Scientist: How does an antibody grip a surface where nonpolar side chains lie among charges of both signs? The target is a helix-turn-helix domain-containing protein from Vagococcus, possibly just one domain of it: MFELENDFSWKIRQKRAKQMLTKEEASSCIGISRRTYSLVETGQLNKVTRTVYEKLVNWLLDDKEAI

The starting antibody Fv is: VH: EVQLVESGGGLVKPGGSLKLSCAASGFTFSSYFMSWVRQTPEKRLEWVAMINPDGSYIYYPDSVKGRFTISRDNAKNTLYLQMSSLRSEDTAMYYCARFTRGIGFAYWGQGTLVTVSS VL: DIQMTQSPASQSASLGESVTITCLASQTIDYGLAWYQQKPGKSPQLLIYAADNLVDGVPSRFSGSGSGTKFSFKISSLQAEDFVSYYCQQADDSPRTFGGGTKLEIK

A model of the two together, with the target as the first chain:
Amino acid sequence: MFELENDFSWKIRQKRAKQMLTKEEASSCIGISRRTYSLVETGQLNKVTRTVYEKLVNWLLDDKEAI
Amino acid sequence: EVQLVESGGGLVKPGGSLKLSCAASGFTFSSYFMSWVRQTPEKRLEWVAMINPDGSYIYYPDSVKGRFTISRDNAKNTLYLQMSSLRSEDTAMYYCARFTRGIGFAYWGQGTLVTVSS
Amino acid sequence: DIQMTQSPASQSASLGESVTITCLASQTIDYGLAWYQQKPGKSPQLLIYAADNLVDGVPSRFSGSGSGTKFSFKISSLQAEDFVSYYCQQADDSPRTFGGGTKLEIK
């Protein structure tokens, strides 16, 4: 299990808002469930699997405008 | 240049069905979320469907869920809206729109009119 | 669903004046808000995204501000072509929802 940094939920929330994505659309882009996304964004989930962690970090680092 | 051209609108009786198409060009269609947005005669704008690039994510608001089906054919660069069980409140101009991540819905077609009337 | 309350529904103004349009969200949407212009007979045109970012090519007389639940859209130095309709839209949660619109009319 990977522990998320204290500011991870804030970074996720800020990127989603800047990208004009709904929570459902963001979870689709990341490839995780809507429920998992919501728990991460609200800070209620701070430990995740390696797969979920890599998907979140890859999304945070992605600058592409398509999708 | 990005172009979206809707077609398939027309007059239909309540309870009827209609399929709208949106021909896309000037961009890699298969890479983008696409949406249908309608504007009622009262000028209210309503988001009616969203589909991701490979069709694995689809969303409908409750007002059309179960009656409308969004789909896409990435080989033909075409977006579709199958409408069934049409009601008079579905009368609207239907727009195809492309979502651009980090901006939003910057590209819209000119619309196709759907009139549901007895 | 997130309700967007847009005011006023209509506004009269003269060339060269400034106007402000307001949208209130029924819950926080951070800054996931867009502003559109719609000319008669045309599709909506995105002007502002993420509350305060102008789309490339949009004149600088258009601006947006706000976060959370209260958002403002301002047009400074009104031009003749600005007397059309404007809409806000939230993009925080599905379904995306629009404000009721504001029709800007020339005095």
């Amino acid at each position: 299990m990977f522990e998320l940094e204290n500011d991870f939920s804030w970074k996720i929330r800020q990127k989603r808002a800047k990208q004009m994505l709904t929570k459902e659309e963001a979870s689709s882009c990341i490839g995780i469930s809507r429920r998992t996304y919501s728990l991460v964004e609200t800070g209620q989930l701070n430990k995740v699997t390696r797969t979920v962690y890599e998907k979140l970090v890859n999304w945070l680092l992605d600058d592409k405008e398509a999708i | 240049e990005v172009q979206l051209v809707e077609s398939g609108g027309g007059l239909v009786k309540p309870g009827g069905s209609l399929k709208l198409s949106c021909a896309a060009s000037g961009f890699t269609f298969s890479s983008y979320f696409m949406s249908w947005v309608r504007q009622t005669p009262e000028k209210r704008l309503e988001w009616v469907a969203m589909i991701n690039p490979d069709g694995s994510y689809i969303y409908y608001p409750d007002s059309v869920k179960g009656r409308f089906t969004i789909s896409r054919d990435n080989a033909k660069n075409t977006l579709y809206l199958q409408m069934s069980s049409l009601r008079s409140e579905d009368t609207a101009m239907y727009y195809c729109a492309r979502f651009t991540r980090g901006i939003g819905f910057a590209y819209w077609g000119q619309g196709t009119l759907v009139t549901v009337s007895s | 669903d997130i309700q967007m309350t847009q005011s006023p529904a209509s506004q009269s103004a003269s060339l060269g004046e400034s106007v402000t349009i307001t949208c209130l969200a029924s819950q926080t949407i951070d800054y996931g808000l867009a502003w559109y212009q719609q000319k008669p007979g045309k599709s909506p045109q995105l002007l502002i995204y993420a509350a305060d970012n102008l789309v490339d090519g949009v004149p600088s007389r258009f601006s947006g501000s706000g976060s959370g639940t209260k958002f403002s859209f301002k047009i400074s130095s009104l031009q003749a072509e600005d007397f059309v309709s404007y809409y806000c839209q939230q993009a925080d949660d599905s379904p995306r929802t629009f404000g009721g619109g504001t029709k800007l009319e020339i005095k």

Colleague: Everything we say about structures and binding comes from computational prediction, not measurement. H: and L: mark the binder's heavy and light chains, each numbered sequentially, and target residues have no prefix.

Scientist: The first variant combines H:T100Y and L:S94Y. H:T100 grazes E65, while L:S94 hydrogen-bonds to T22 and rests against E24. How would you categorise it?

Colleague: Affinity-reducing, by prediction, so the start remains our working design. No reliable pose emerges. Either tyrosine might crowd the interface.

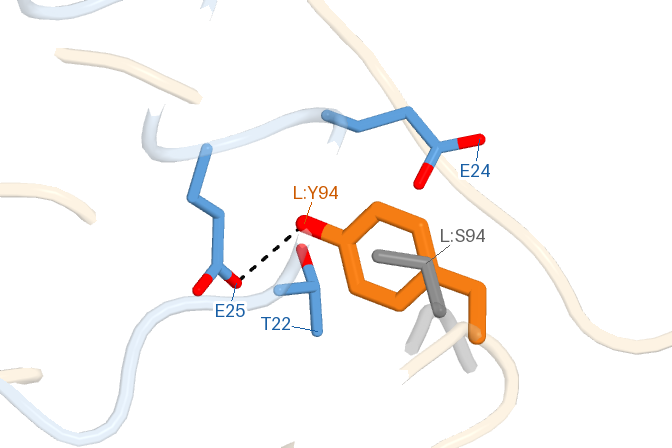
L:S94Y near T22, E24 and E25, with the old side chain gray, the new one orange and target residues blue. In every panel, a dashed line is a polar contact in that particular model; the text follows the consensus of the predictions, so the two can differ.

Scientist: Following L:S94D alone, at that same contact with T22 and E24, how does binding compare?

Colleague: It is predicted to be comparable, and serine stays. Aspartate keeps the hydrogen bond and adds packing against T22, perhaps offset by repulsion from E24 and E25.

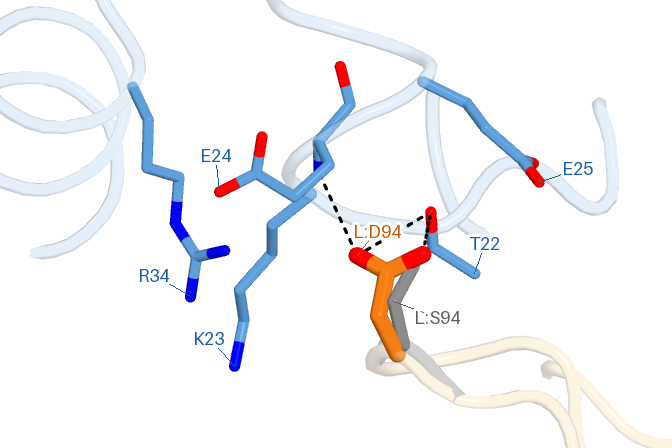
L:S94D beside T22, E24 and E25.

Scientist: Is H:Y32W with L:R96Y an upgrade? H:Y32 touches A66. L:R96 contacts T22, hydrogen-bonds to the M20 backbone and forms a salt bridge with E25.

Colleague: No, it's a large predicted downgrade, without a dependable pose. Losing arginine's interactions is a plausible cause, though the tryptophan may contribute.

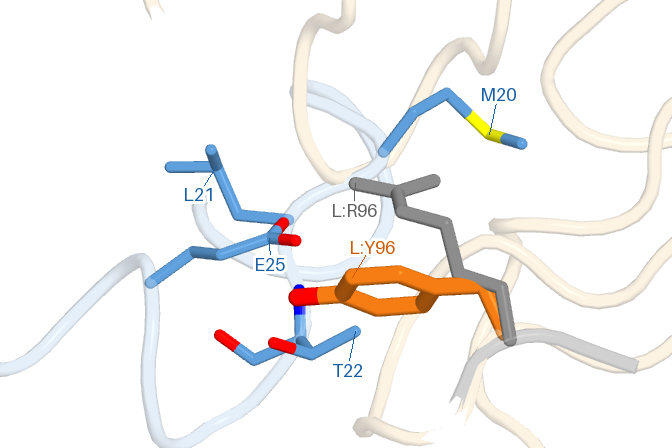
L:R96Y overlaid on the earlier pose, near M20, T22 and E25.

Scientist: How would you class H:Y57F with H:T100D? H:Y57 lies against E24, E25 and S28, and H:T100 skims E65.

Colleague: Affinity-neutral in the model, so neither is kept. Phenylalanine covers the same residues, suggesting the hydroxyl is dispensable. Aspartate finds no steady partner, and neighbouring H:R101 loses its salt bridge to D62.

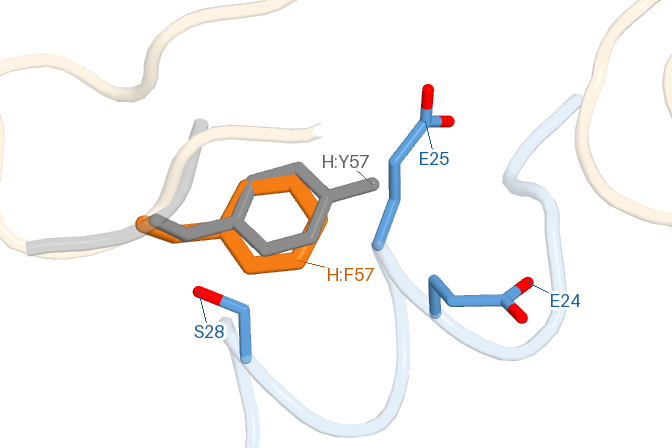
H:Y57F beside E24, E25 and S28.

Scientist: How does binding compare after H:P53V, H:Y57K, H:T100N and L:A50D? Beyond the H:Y57 and H:T100 contacts just described, H:P53 has no steady contact and L:A50 brushes A17, K18 and M20.

Colleague: It is predicted to be far worse. Losing the aromatic ring could matter, but with four replacements and no trustworthy pose, the cause is unresolved.

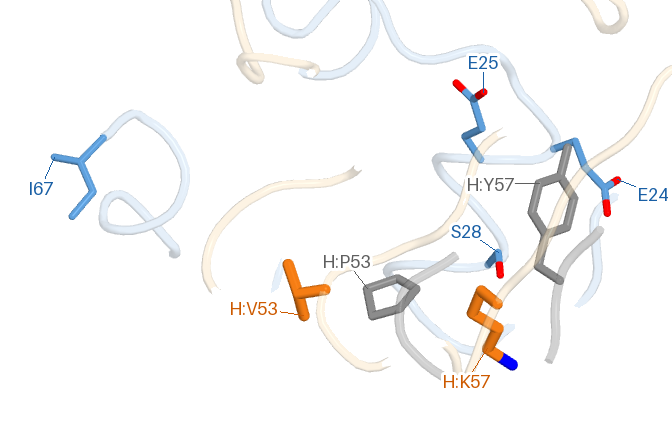
H:Y57K and H:P53V with E24, E25, S28 and I67.

Scientist: L:L33 only just reaches M20. Is L:L33M an upgrade?

Colleague: No, it's a predicted sideways move, and leucine stays. Methionine is just as marginal against M20, so it probably adds little.

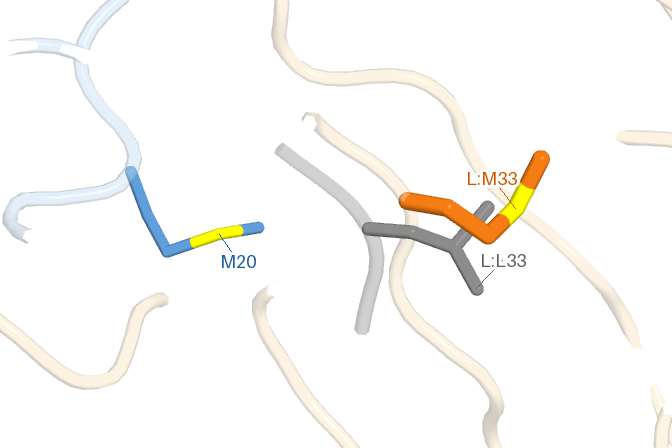
L:L33M near M20.

Scientist: What category fits L:R96N, changing only the residue that engages M20, T22 and E25?

Colleague: Strongly affinity-reducing, as computed, with no reliable pose. This isolates the arginine's importance. Asparagine is shorter and neutral, so it presumably cannot reach both the M20 backbone and the E25 carboxylate.

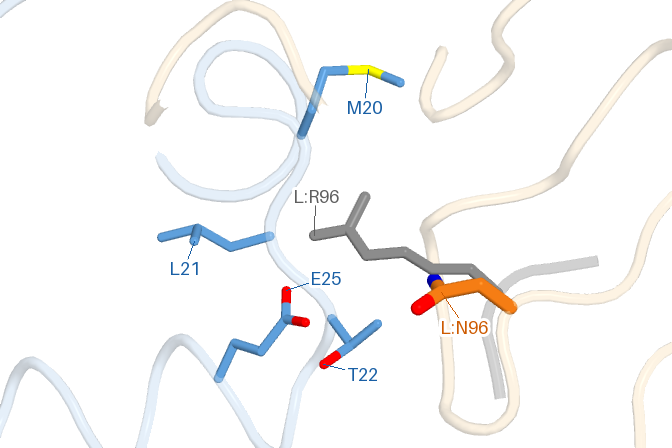
L:R96N with M20, T22 and E25.

Scientist: L:D92 forms salt bridges with R16 and K23, and its backbone hydrogen-bonds to both. How does L:D92L compare?

Colleague: It is expected to bind comparably, and isn't adopted. Leucine keeps the backbone bond to R16 and lies against R13, R16 and A17. That packing may compensate for the lost charge pairs.

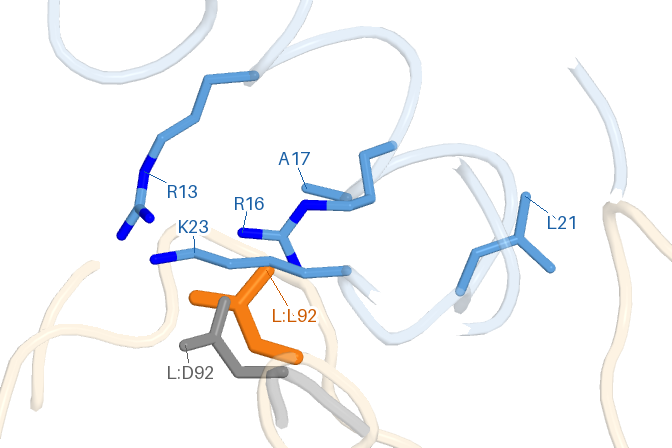
L:D92L among R13, R16, A17 and K23.

Scientist: Framework residue L:Y49 leans on M20. Is L:Y49R an upgrade?

Colleague: No, the prediction is a sideways move, so tyrosine remains. Arginine still contacts M20 and adds a hydrogen bond to the K18 backbone, which may only repay the cost of ordering a flexible side chain.

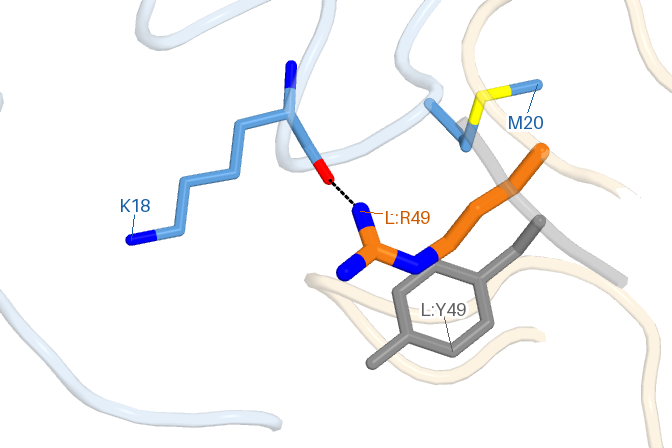
L:Y49R beside K18 and M20.

Scientist: How would you categorise L:D92S, again replacing the partner of R16 and K23?

Colleague: Affinity-neutral by prediction, and not retained. Serine preserves both backbone hydrogen bonds, while L:D93 switches its salt bridge from R34 to K23. Together with leucine, this suggests the charge at L:92 is optional.

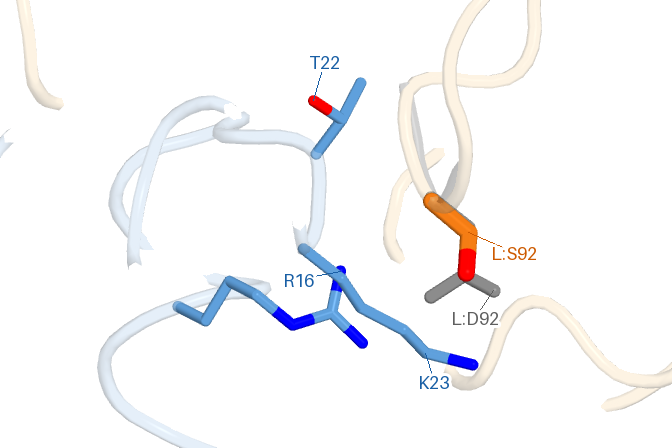
L:D92S with R16, T22 and K23.

Scientist: Take H:F33Y, H:F99L, L:Y49V and L:D93G together. H:F33 contacts E25, C29 and I67, H:F99 covers M20 and L21, L:Y49 meets M20, and L:D93 pairs with R34. How does binding compare?

Colleague: It is modelled as far worse, and the pose is uncertain. Shrinking two aromatic residues around M20 may strip away useful packing, but no single replacement can be blamed.

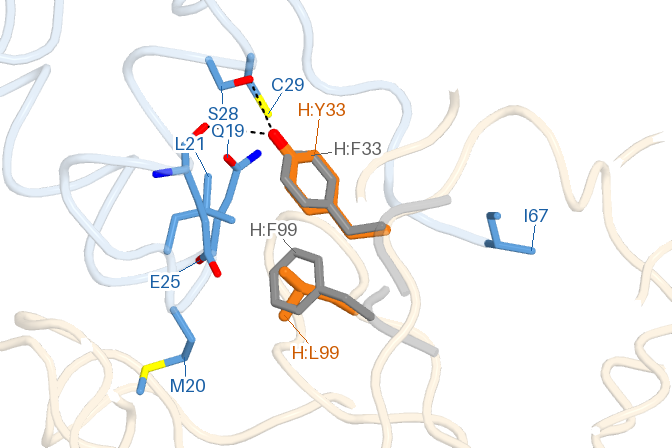
H:F33Y and H:F99L with M20, L21, E25, C29 and I67.

Scientist: Is combining L:L33W, L:A91W, L:S94Y and L:R96Y an upgrade? L:A91 touches M20 and shares a backbone hydrogen bond with T22. The other three collectively reach M20, T22, E24 and E25.

Colleague: No, it's a steep predicted downgrade, with no credible pose. That fits the other losses of L:R96, although four bulky rings could also obstruct the approach.

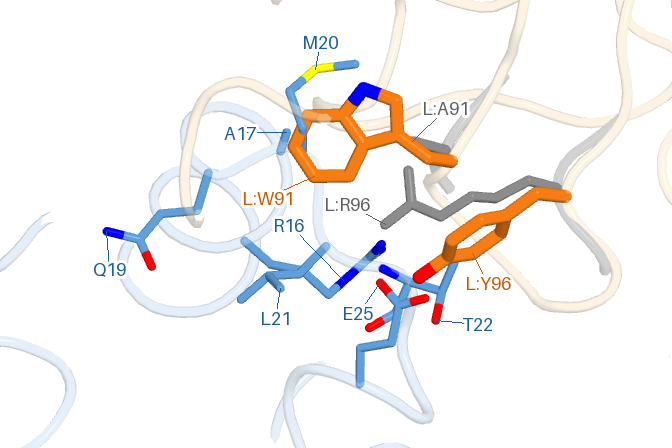
L:R96Y and L:A91W overlaid on the earlier pose, near M20, T22 and E25.

Scientist: Where does H:S31Y with L:L33M fall? H:S31 bonds backbone to backbone with I67, and L:L33 grazes M20.

Colleague: It's computed to be affinity-neutral, so we still work from the starting design. Tyrosine trades the hydrogen bond for packing against I67, apparently an even exchange, while methionine remains peripheral.

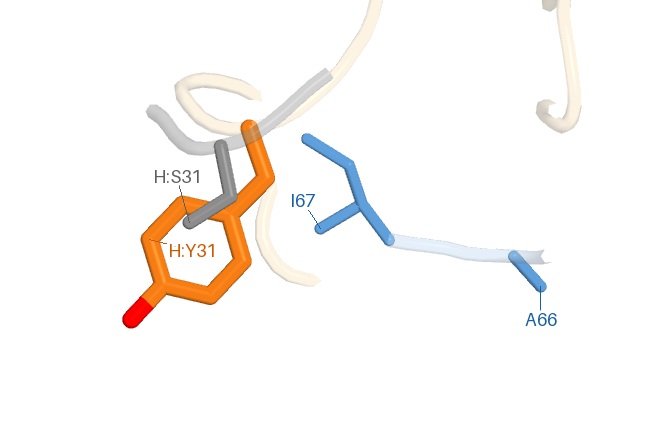
H:S31Y near A66 and I67.

Scientist: L:G32 and L:L33 both make only glancing contact with M20. Following L:G32V and L:L33F, how does the binder compare?

Colleague: It is predicted to bind better, and becomes the working design. Valine settles against A17 and M20, while phenylalanine hardly reaches M20. Added nonpolar packing is a likely reason, though phenylalanine could help by shaping the loop. Elsewhere, L:D30 now sits near E41.

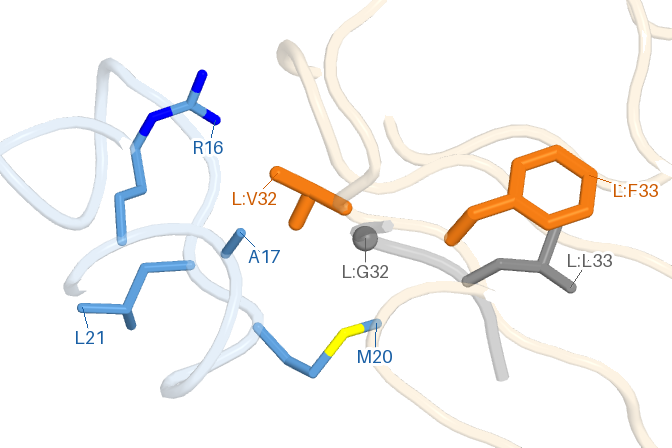
L:G32V and L:L33F with R16, A17, M20 and L21.

Scientist: Is L:D30N, replacing that aspartate near E41, an upgrade?

Colleague: Yes, it's a predicted upgrade, and it is carried forward. Asparagine hydrogen-bonds to the R13 backbone. The neutral amide probably also relieves repulsion from E41 while keeping much the same size.

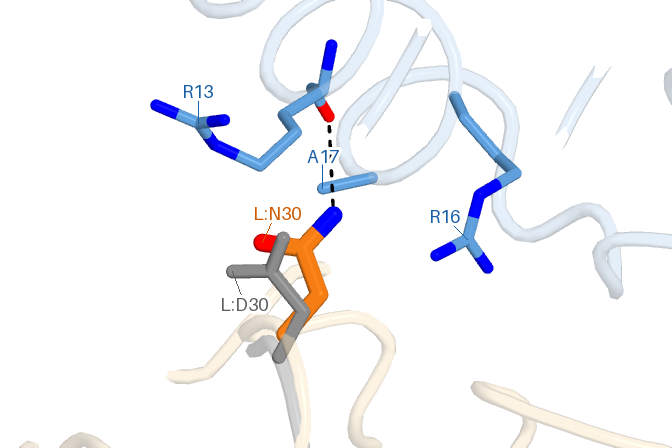
L:D30N near R13, R16 and A17.

Scientist: How would you class H:Y57F alone in this working design, where tyrosine still meets E24, E25 and S28?

Colleague: Affinity-neutral in the prediction, so tyrosine stays. All three contacts persist, again suggesting that the ring does the work.

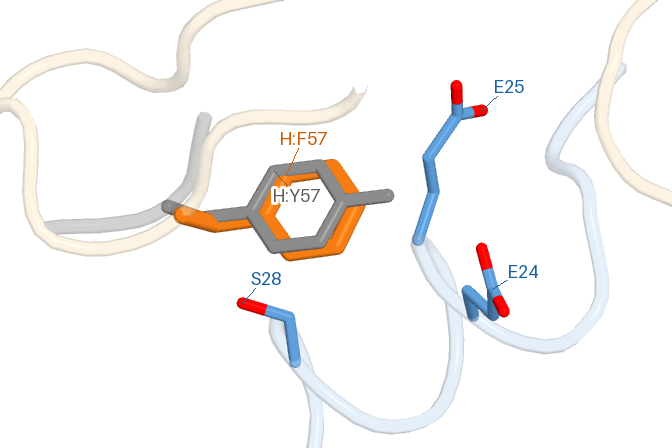
H:Y57F against E24, E25 and S28.

Scientist: Consider H:F33W, H:I103S, L:Y31G and L:S94D. Here H:F33 contacts E25 and C29, H:I103 brushes K18 and M20, L:Y31 rests on A17, and L:S94 hydrogen-bonds to T22. How does binding compare?

Colleague: It is predicted to be better, and all four enter the working design. Tryptophan contacts the same pair, serine stays peripheral and glycine scarcely reaches A17. Aspartate keeps its hydrogen bond and presses against T22, despite the like charge of nearby E25. H:R101 gains contact with C29, and L:N30 gains packing against R13. The larger ring may fit better, but these contacts don't single out a cause, and L:S94D alone made little difference earlier.

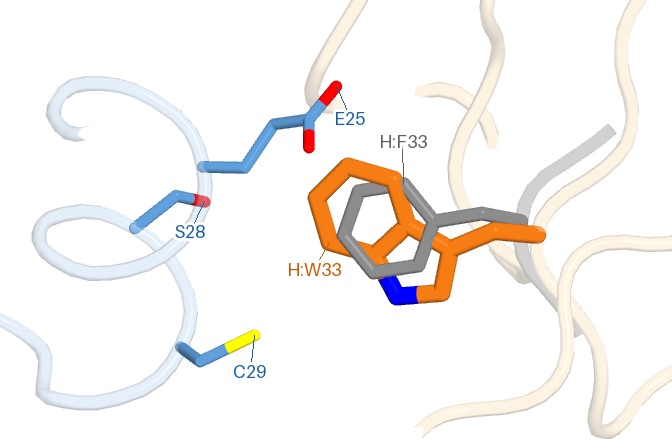
H:F33W beside E25, S28 and C29.

Scientist: Is H:W33K an upgrade, replacing the ring that lies against E25 and C29?

Colleague: No, it's a large predicted downgrade, so tryptophan stays. Lysine forms a salt bridge with E25 but loses C29, and H:F99 loses its packing against M20 and L21. A charge pair apparently cannot replace a broad ring that may also support neighbouring contacts.

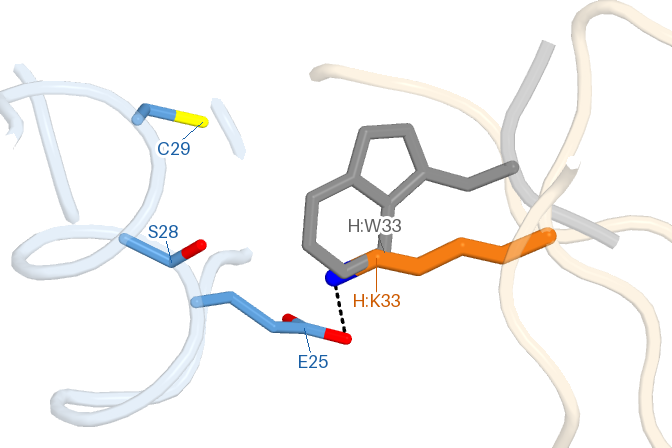
H:W33K beside E25, S28 and C29.

Scientist: Which design is best overall?

Colleague: The one carrying H:F33W, H:I103S, L:D30N, L:Y31G, L:G32V, L:L33F and L:S94D. It is predicted to bind far better than the start, with a confidently modelled interface: VH: EVQLVESGGGLVKPGGSLKLSCAASGFTFSSYWMSWVRQTPEKRLEWVAMINPDGSYIYYPDSVKGRFTISRDNAKNTLYLQMSSLRSEDTAMYYCARFTRGSGFAYWGQGTLVTVSS VL: DIQMTQSPASQSASLGESVTITCLASQTINGVFAWYQQKPGKSPQLLIYAADNLVDGVPSRFSGSGSGTKFSFKISSLQAEDFVSYYCQQADDDPRTFGGGTKLEIK

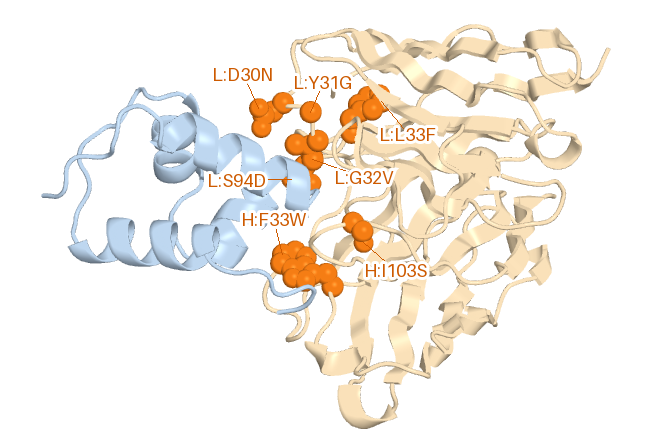
The final complex, with the target pale blue, the binder pale orange and side chains that differ from the start as orange spheres.

Scientist: So what does this target want from a binder?

Colleague: The predictions favor arginine at L:96, linking the M20 backbone, T22 and E25, and a large aromatic residue at H:33 against E25 and C29. They also prefer neutral asparagine to aspartate at L:30. Single replacements support each of these.

Combined replacements suggest keeping nonpolar cover over A17, M20 and L21, supplied by L:V32 and H:F99. H:R101 makes extensive modelled contacts, including D62 and the target's C-terminal backbone, though no variant tests it. There is latitude at L:92, and either tyrosine or phenylalanine serves at H:57.

The predictions argue against replacing L:R96, loading the light chain's third binding loop with bulky rings, or giving up aromatic packing at H:33 for a salt bridge.